# A nanobody against the helical face of a carrier domain

The target was a carrier domain-containing protein from Actinomycetes, possibly a single domain of it: MITVVSDEVVRTTTLDIIVDELELDIEPADVDVDADLIDVYGADSLGLIQVLARVNKQLSIRVPREQVVDLRTVTLLVQRIIEIRDGKGADQ

The starting binder was a 116-residue nanobody: QVQLQESGGGLVQAGGSLRLSCAASGNVDDLDYMGWYRQAPGKEREFVAGIISDFTFYADSVKGRFTISRDNAKNTVYLQMNSLKPEDTAVYYCAAHDYSGDTEYWGQGTQVTVSS

The predicted pose of the binder on its target:
Amino acid sequence: MITVVSDEVVRTTTLDIIVDELELDIEPADVDVDADLIDVYGADSLGLIQVLARVNKQLSIRVPREQVVDLRTVTLLVQRIIEIRDGKGADQ
Amino acid sequence: QVQLQESGGGLVQAGGSLRLSCAASGNVDDLDYMGWYRQAPGKEREFVAGIISDFTFYADSVKGRFTISRDNAKNTVYLQMNSLKPEDTAVYYCAAHDYSGDTEYWGQGTQVTVSS
Repeated sequence: MITVVSDEVVRTTTLDIIVDELELDIEPADVDVDADLIDVYGADSLGLIQVLARVNKQLSIRVPREQVVDLRTVTLLVQRIIEIRDGKGADQ
Repeated sequence: QVQLQESGGGLVQAGGSLRLSCAASGNVDDLDYMGWYRQAPGKEREFVAGIISDFTFYADSVKGRFTISRDNAKNTVYLQMNSLKPEDTAVYYCAAHDYSGDTEYWGQGTQVTVSS
């Protein structure tokens, strides 16, 4: 039973999605997580929205799609996904 | 199952304007993204403009000259192209994305030719 995914699962799943969706010819471990996905890796707005859609399908974490304007690095995207996860799982 | 139909392409002199339209039909209820791409002869297809909700995105080469807008009641996106240059000559393609189905759709393209 997986009701809360770990930080590492979020990070690795998101990297796998980005490499696959943007058709990068590199391993997920070789992605520069602080590089601009549009300027360095050639993402456009459609590509970024498709990444968010797959994150929602695979992790059940819905990033509001309008936030894509500010989530231009893997680091920022993973951080936002974790923040949304914790808002749904923070109940003590 | 979404169909996209572009219109509004044509021949125009440099400095002129054109307005492209892209009407979506079929199962359009979950379309979140619509956008425009273009491909000049011998070049790769490139992003021009996109819209999701109220947020718009533009390639640097068209900022200030092109405006994307959307009429949700008609499921139609528009590209207003002003101050056209010969380098804007290309086939322009409409694209859409269904967020819940994670499916992209493409139109057949409309030719825009800008003469000097």

The site was largely helical. Target residues L46, I49, L52 and A53 formed a nonpolar strip, with D44 and S45 at one end, Q50 alongside, and N56 and K57 at the other. A second stretch of the target offered charged R65 and E66 beside nonpolar V68 and V69. The nanobody laid CDR3 along the strip and CDR2 mainly against the second stretch, while CDR1 reached both and framework residues met target D44.

All structures and binding outcomes here were predicted by computation, and none came from an assay. Numbering is sequential along each chain and follows no antibody scheme.

## CDR loops facing target K57 and R65

The first variant, Y99N/G101E/D102L, was predicted to bind worse than the starting design. In CDR3, Y99 had rested on target L52 and A53, the G101 backbone had hydrogen-bonded to target K57, and D102 had lain against target A53 and K57. The variant could not be placed reliably on the target, and no single swap could be blamed.

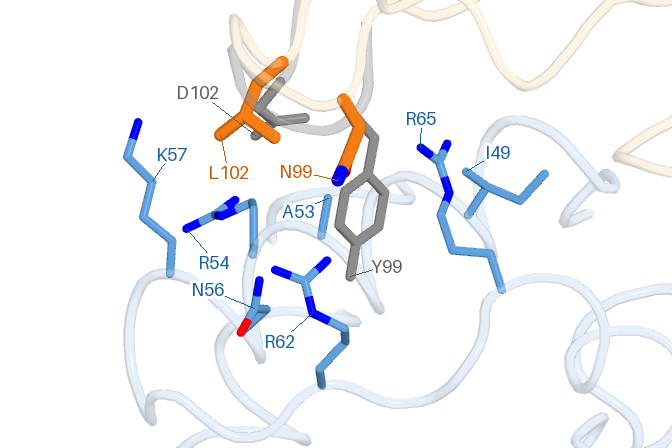
Y99N and D102L near target A53, N56 and K57, with old side chains gray, new ones orange and target residues blue. The close-ups each come from a single predicted structure, whose polar contacts are dashed; the discussion ignores those that don't recur across predictions.

D32Q, in CDR1, was predicted to be strongly deleterious. The aspartate had formed a salt bridge with target R65, and no dependable arrangement emerged with glutamine. Glutamine is both uncharged and longer, so it may have held its polar group in an unsuitable place for the arginine.

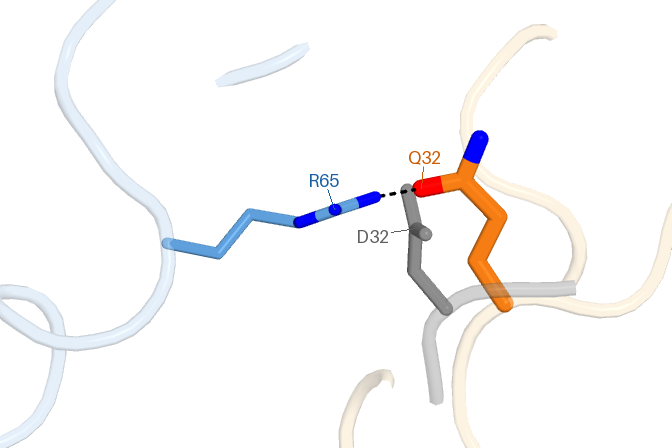
D32Q beside target R65.

With D102N alone, predicted binding was worse. The swap kept the side chain's size but removed a negative charge next to target K57. That attraction may have mattered in this version of CDR3, although the variant's position was too uncertain to tell.

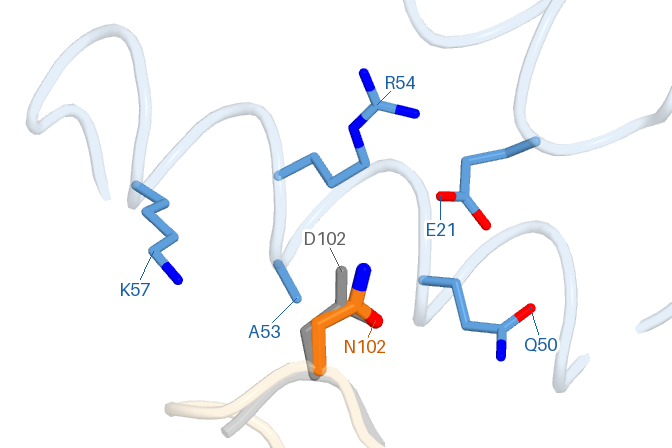
D102N with target E21, A53, R54 and K57.

The CDR2 swap S53D was predicted to bind far worse. Serine had made no consistent contact with the target, and aspartate gave no trustworthy model of the complex, so the contacts left the loss unexplained.

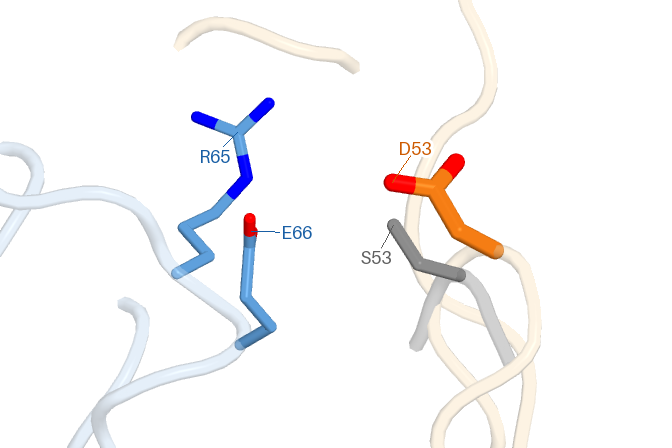
S53D near target R65 and E66.

For D32N/H97M, the prediction was also far worse binding. The pair neutralized the salt-bridge partner of target R65 and replaced a CDR3 ring that had sat on target L46, I49 and Q50. No reliable binding geometry remained, and this variant alone could not separate the two effects. The starting design was still the running best.

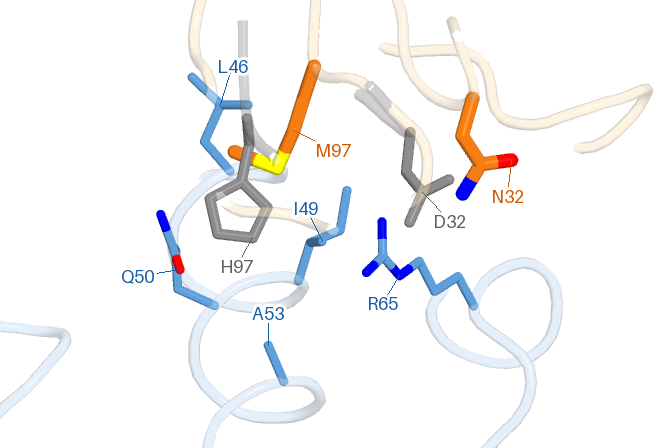
D32N and H97M with target L46, I49, Q50 and R65.

## Along the helix from target S45

Y33W, in CDR1, was predicted to bind better and became the running best. Tyrosine had hydrogen-bonded to target S45 and leaned on S45 and L46. Tryptophan preserved those interactions and also reached target I49. Its larger ring probably suited this boundary between polar and nonpolar surface, since an indole can cover more hydrocarbon while still donating a hydrogen bond.

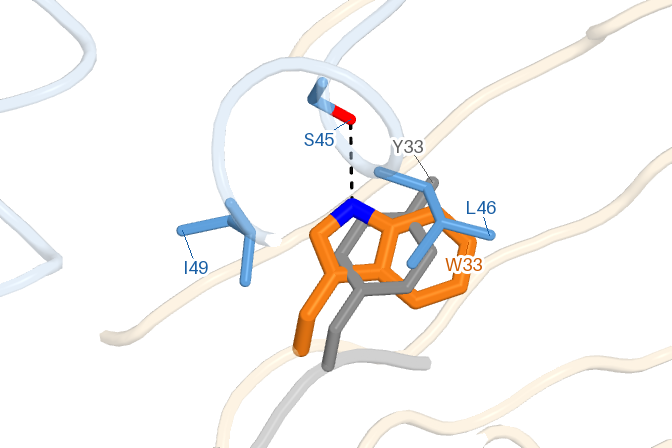
Y33W against target S45, L46 and I49.

S100T was predicted to be neutral and was not kept. This CDR3 serine had only grazed target K57, and threonine only grazed target R62, apparently leaving the extra methyl group little to do.

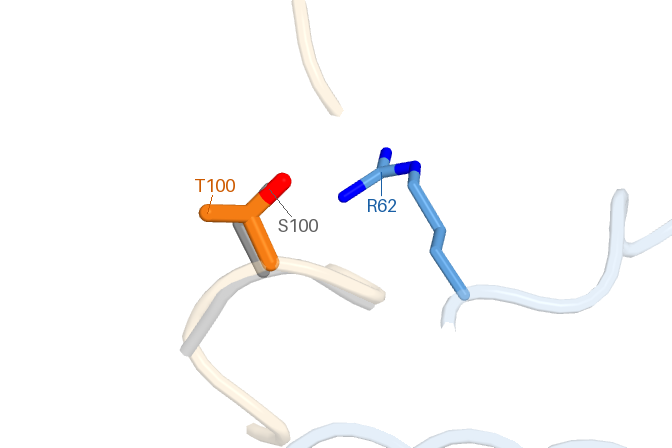
S100T near target R62.

Next came Y99F/E104V in CDR3, which was predicted to be beneficial and was carried forward. In the running best, Y99 had contacted target L52, A53, R62 and R65 and hydrogen-bonded to the L52 backbone. Phenylalanine gave up that bond, kept the neighbours and added target N56. At position 104, a hydrogen bond to target Q50 gave way to valine resting on target L46. Binder G101 and D102 also lost their hold on target K57. Nonpolar contact seemed to outweigh the polar interactions surrendered, but neither swap was tested alone.

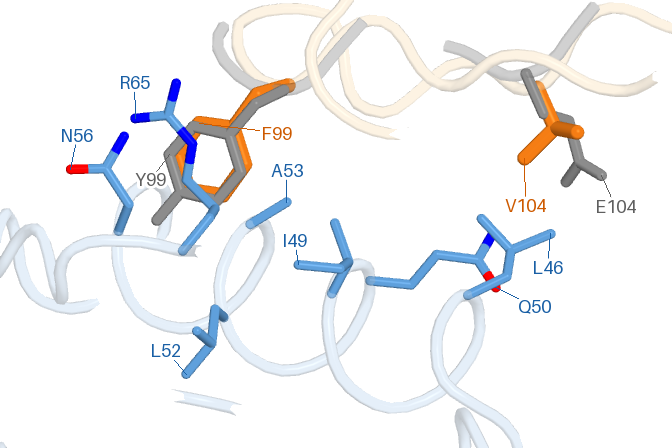
Y99F and E104V with target L46, Q50, L52, A53 and N56.

## The middle of the site, between target S45 and R65

G50H/F57N, in CDR2, left predicted binding about the same, and the running best stood. Glycine had scarcely reached target S45, whereas histidine lay against it and formed a hydrogen bond. Asparagine at 57 retained the phenylalanine's contact with target V69 but not with S45. Surrounding contacts shifted too: binder W106 gained target L46, while W33 no longer packed against target S45. The gains and losses may have cancelled.

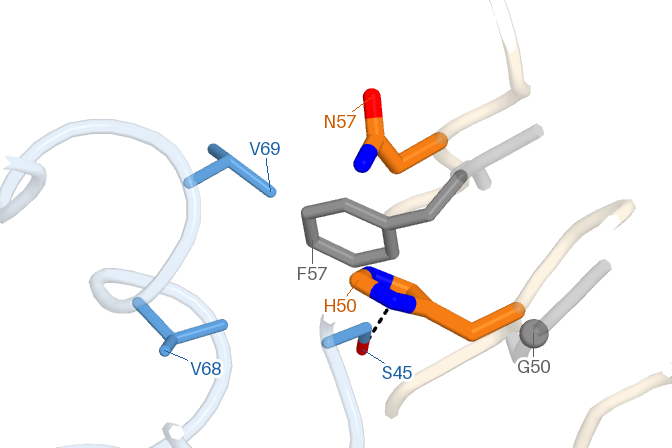
G50H and F57N with target S45, V68 and V69.

H97M on its own was predicted to bind far worse. Methionine touched target L46 and I49 just as histidine had, but the loop around it changed. Binder F99 left target L52 and A53, and the backbones of D98 and F99 bonded to target R65. Binder D60 also approached the like-charged target D39. The histidine ring may therefore have positioned CDR3 in a way that a flexible chain could not.

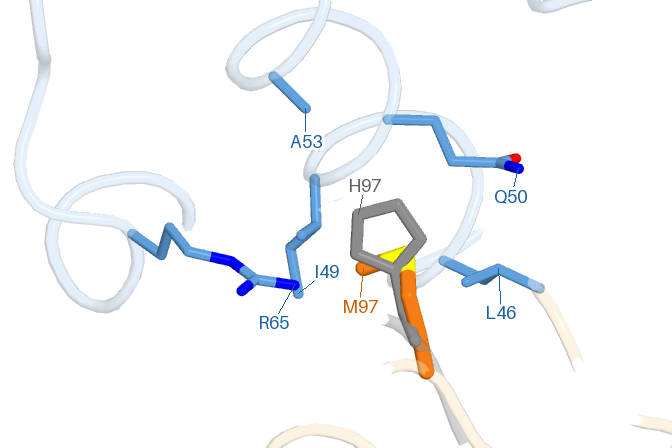
H97M among target L46, I49, A53 and R65.

D32N by itself was predicted to be neutral, and aspartate was retained. Asparagine stayed against target R65, with a hydrogen bond replacing the salt bridge. Set beside D32Q, this suggested that length mattered more than charge, and it pointed to H97M as the likelier cause of the earlier paired loss. Both inferences were tentative because the running best had since changed.

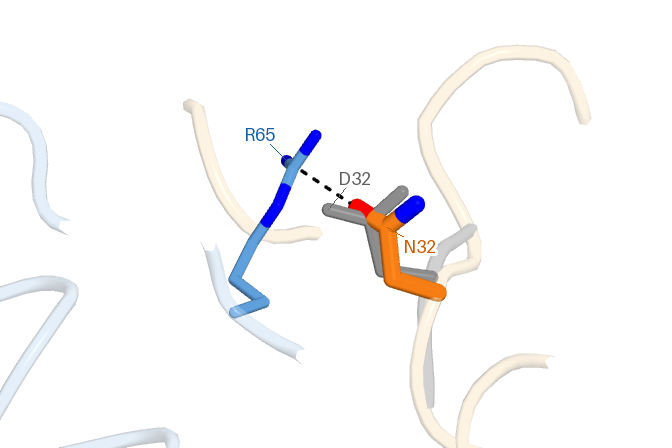
D32N beside target R65.

A deleterious effect was predicted for G50N. Asparagine added a hydrogen bond to target S45, which glycine had hardly touched, but packing was lost between binder W33 and target S45, binder F47 and target D44, and binder F55 and target V69. The new bond apparently did not repay that disturbance.

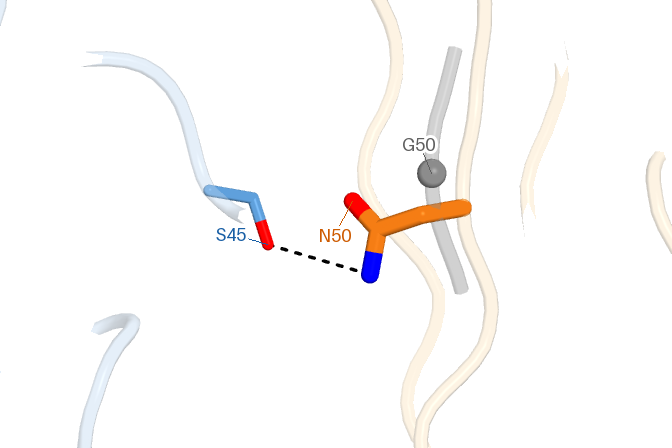
G50N beside target S45.

## CDR2 and the stretch from target R65 to V69

The I52V variant was predicted to bind better and became the running best. Isoleucine had contacted target I49 and R65; valine, a carbon smaller, contacted target R65 and E66. The smaller side chain may have let CDR2 settle more comfortably against this stretch.

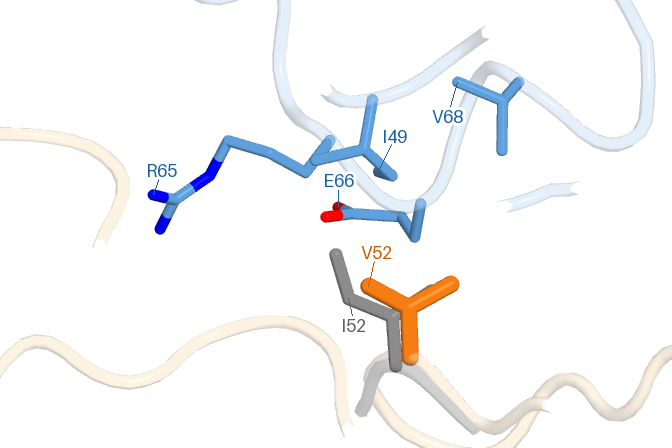
I52V with target I49, R65 and E66.

L31I/F55G/G101T was predicted to be beneficial, and all three swaps were kept. Neither residue at CDR1 position 31 made steady contact with the target, and T101 in CDR3 merely brushed target K57, where glycine had by then lost contact. In CDR2, F55 had lain on target E66 and V69. Glycine only skimmed V69, while binder S53 now met E66. Removing the ring perhaps let the loop adjust, but the contacts did not establish which swap helped.

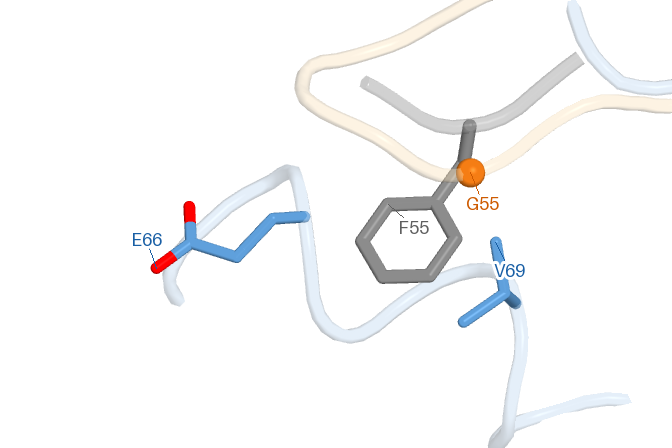
F55G near target E66 and V69.

V52L was predicted to be strongly deleterious. Valine now contacted only target R65, whereas leucine reached target I49 and E66 as well. However, packing disappeared between binder W33 and target S45, binder S53 and target E66, and binder F57 and target V68, and binder D60 neared target D39. As with isoleucine, extra bulk here seemed a liability, and leucine's shape may have wedged its neighbours away.

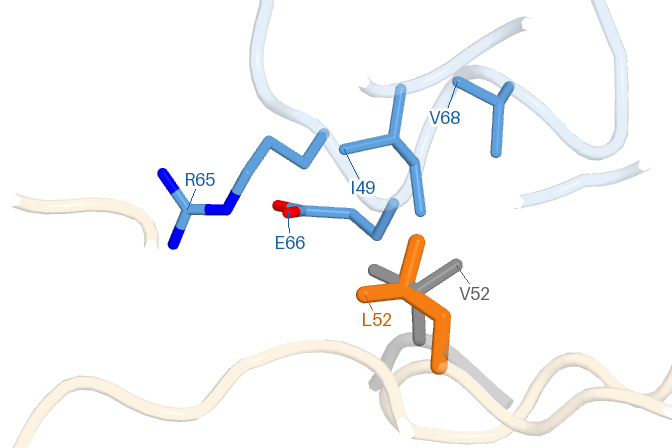
V52L with target I49, R65, E66 and V68.

## The aromatic positions and the CDR3 rim

Far worse binding was predicted for W33L/F99M. Leucine stayed on target S45 and I49 but lost tryptophan's hydrogen bond and its contact with target L46. Methionine made only glancing contact with target R65, where phenylalanine had spanned target L52, A53, N56, R62 and R65. Like charges also drew together, binder D60 with target D39 and binder K63 with target R72. Broad rings probably covered this surface better, though each swap's share was unknown.

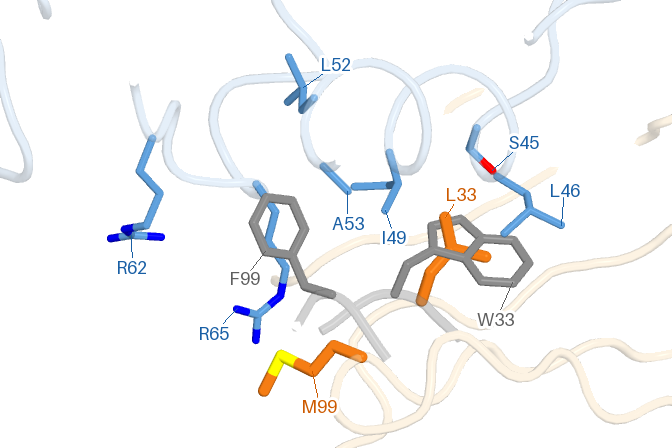
W33L and F99M with target S45, L46, I49, L52, A53 and R65.

F57I, in CDR2, was likewise predicted to bind far worse. Isoleucine kept the ring's contacts with target I38, S45 and V69 but missed V68, and binder F99 lost target R62. A shorter, branched chain may have fitted this patch poorly. Asparagine had been tolerated here earlier, but in a different background and alongside H50, which may have compensated.

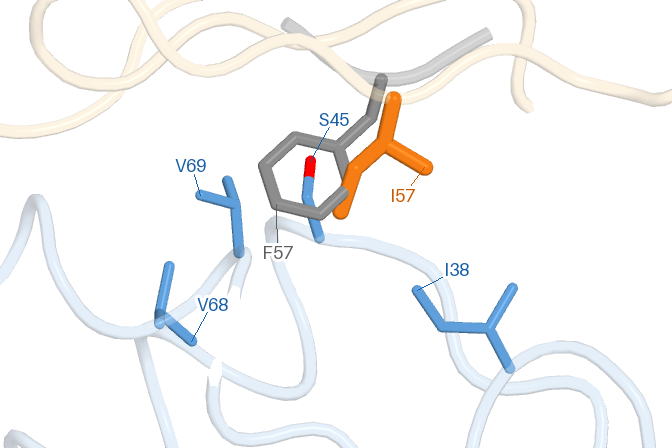
F57I against target I38, S45, V68 and V69.

D102N, tried again on the current running best, was predicted to be neutral and was not adopted. Both side chains rested on target A53, and asparagine removed a close approach to the like-charged target E21. Aspartate no longer lay against target K57, which may explain why a swap that was costly at the start now made little difference.

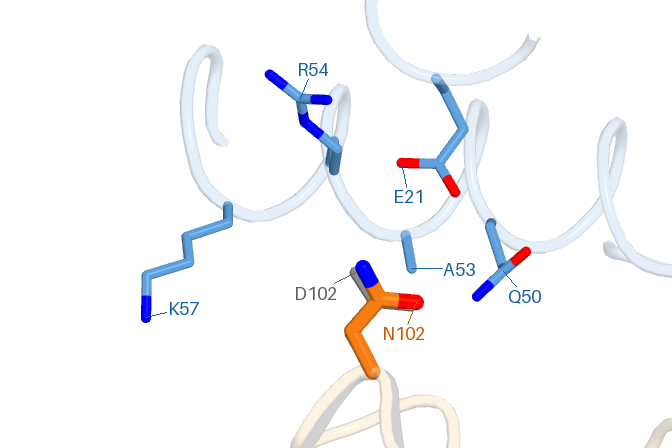
D102N with target E21, Q50, A53 and K57.

## The whole interface

The best design overall carried L31I/Y33W/I52V/F55G/Y99F/G101T/E104V. Its interface was modelled with confidence, and it was predicted to bind far better than the starting nanobody.

Its sequence was: QVQLQESGGGLVQAGGSLRLSCAASGNVDDIDWMGWYRQAPGKEREFVAGIVSDGTFYADSVKGRFTISRDNAKNTVYLQMNSLKPEDTAVYYCAAHDFSTDTVYWGQGTQVTVSS

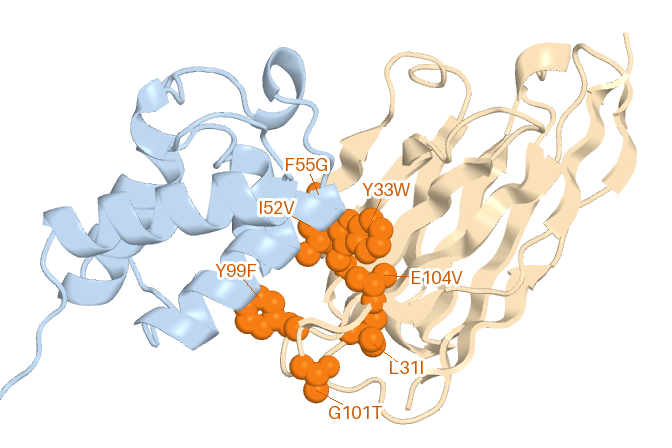
The final complex, with the target pale blue, the binder pale orange and side chains that differ from the start as orange spheres.

Against this target, the predictions favored rings over the exposed nonpolar surface. On the binder, that meant tryptophan at 33 to cover target L46 and I49 while bonding to S45, histidine at 97 on the same strip, phenylalanine at 99 over target L52 and A53, and phenylalanine at 57 on target V68 and V69. Around these they favored a compact valine at 52 and a short polar partner for target R65 at 32, either aspartate or asparagine. Binder Y37 and F47 supported target D44 but were never varied, and F99, V104, I31, G55 and T101 were favored only as parts of combined swaps.

The predictions disfavored aliphatic replacements for the central rings, leucine at 52, glutamine at 32, aspartate at 53 and asparagine at 50. An added contact tended not to improve predicted binding when neighbouring residues lost their packing to make room for it.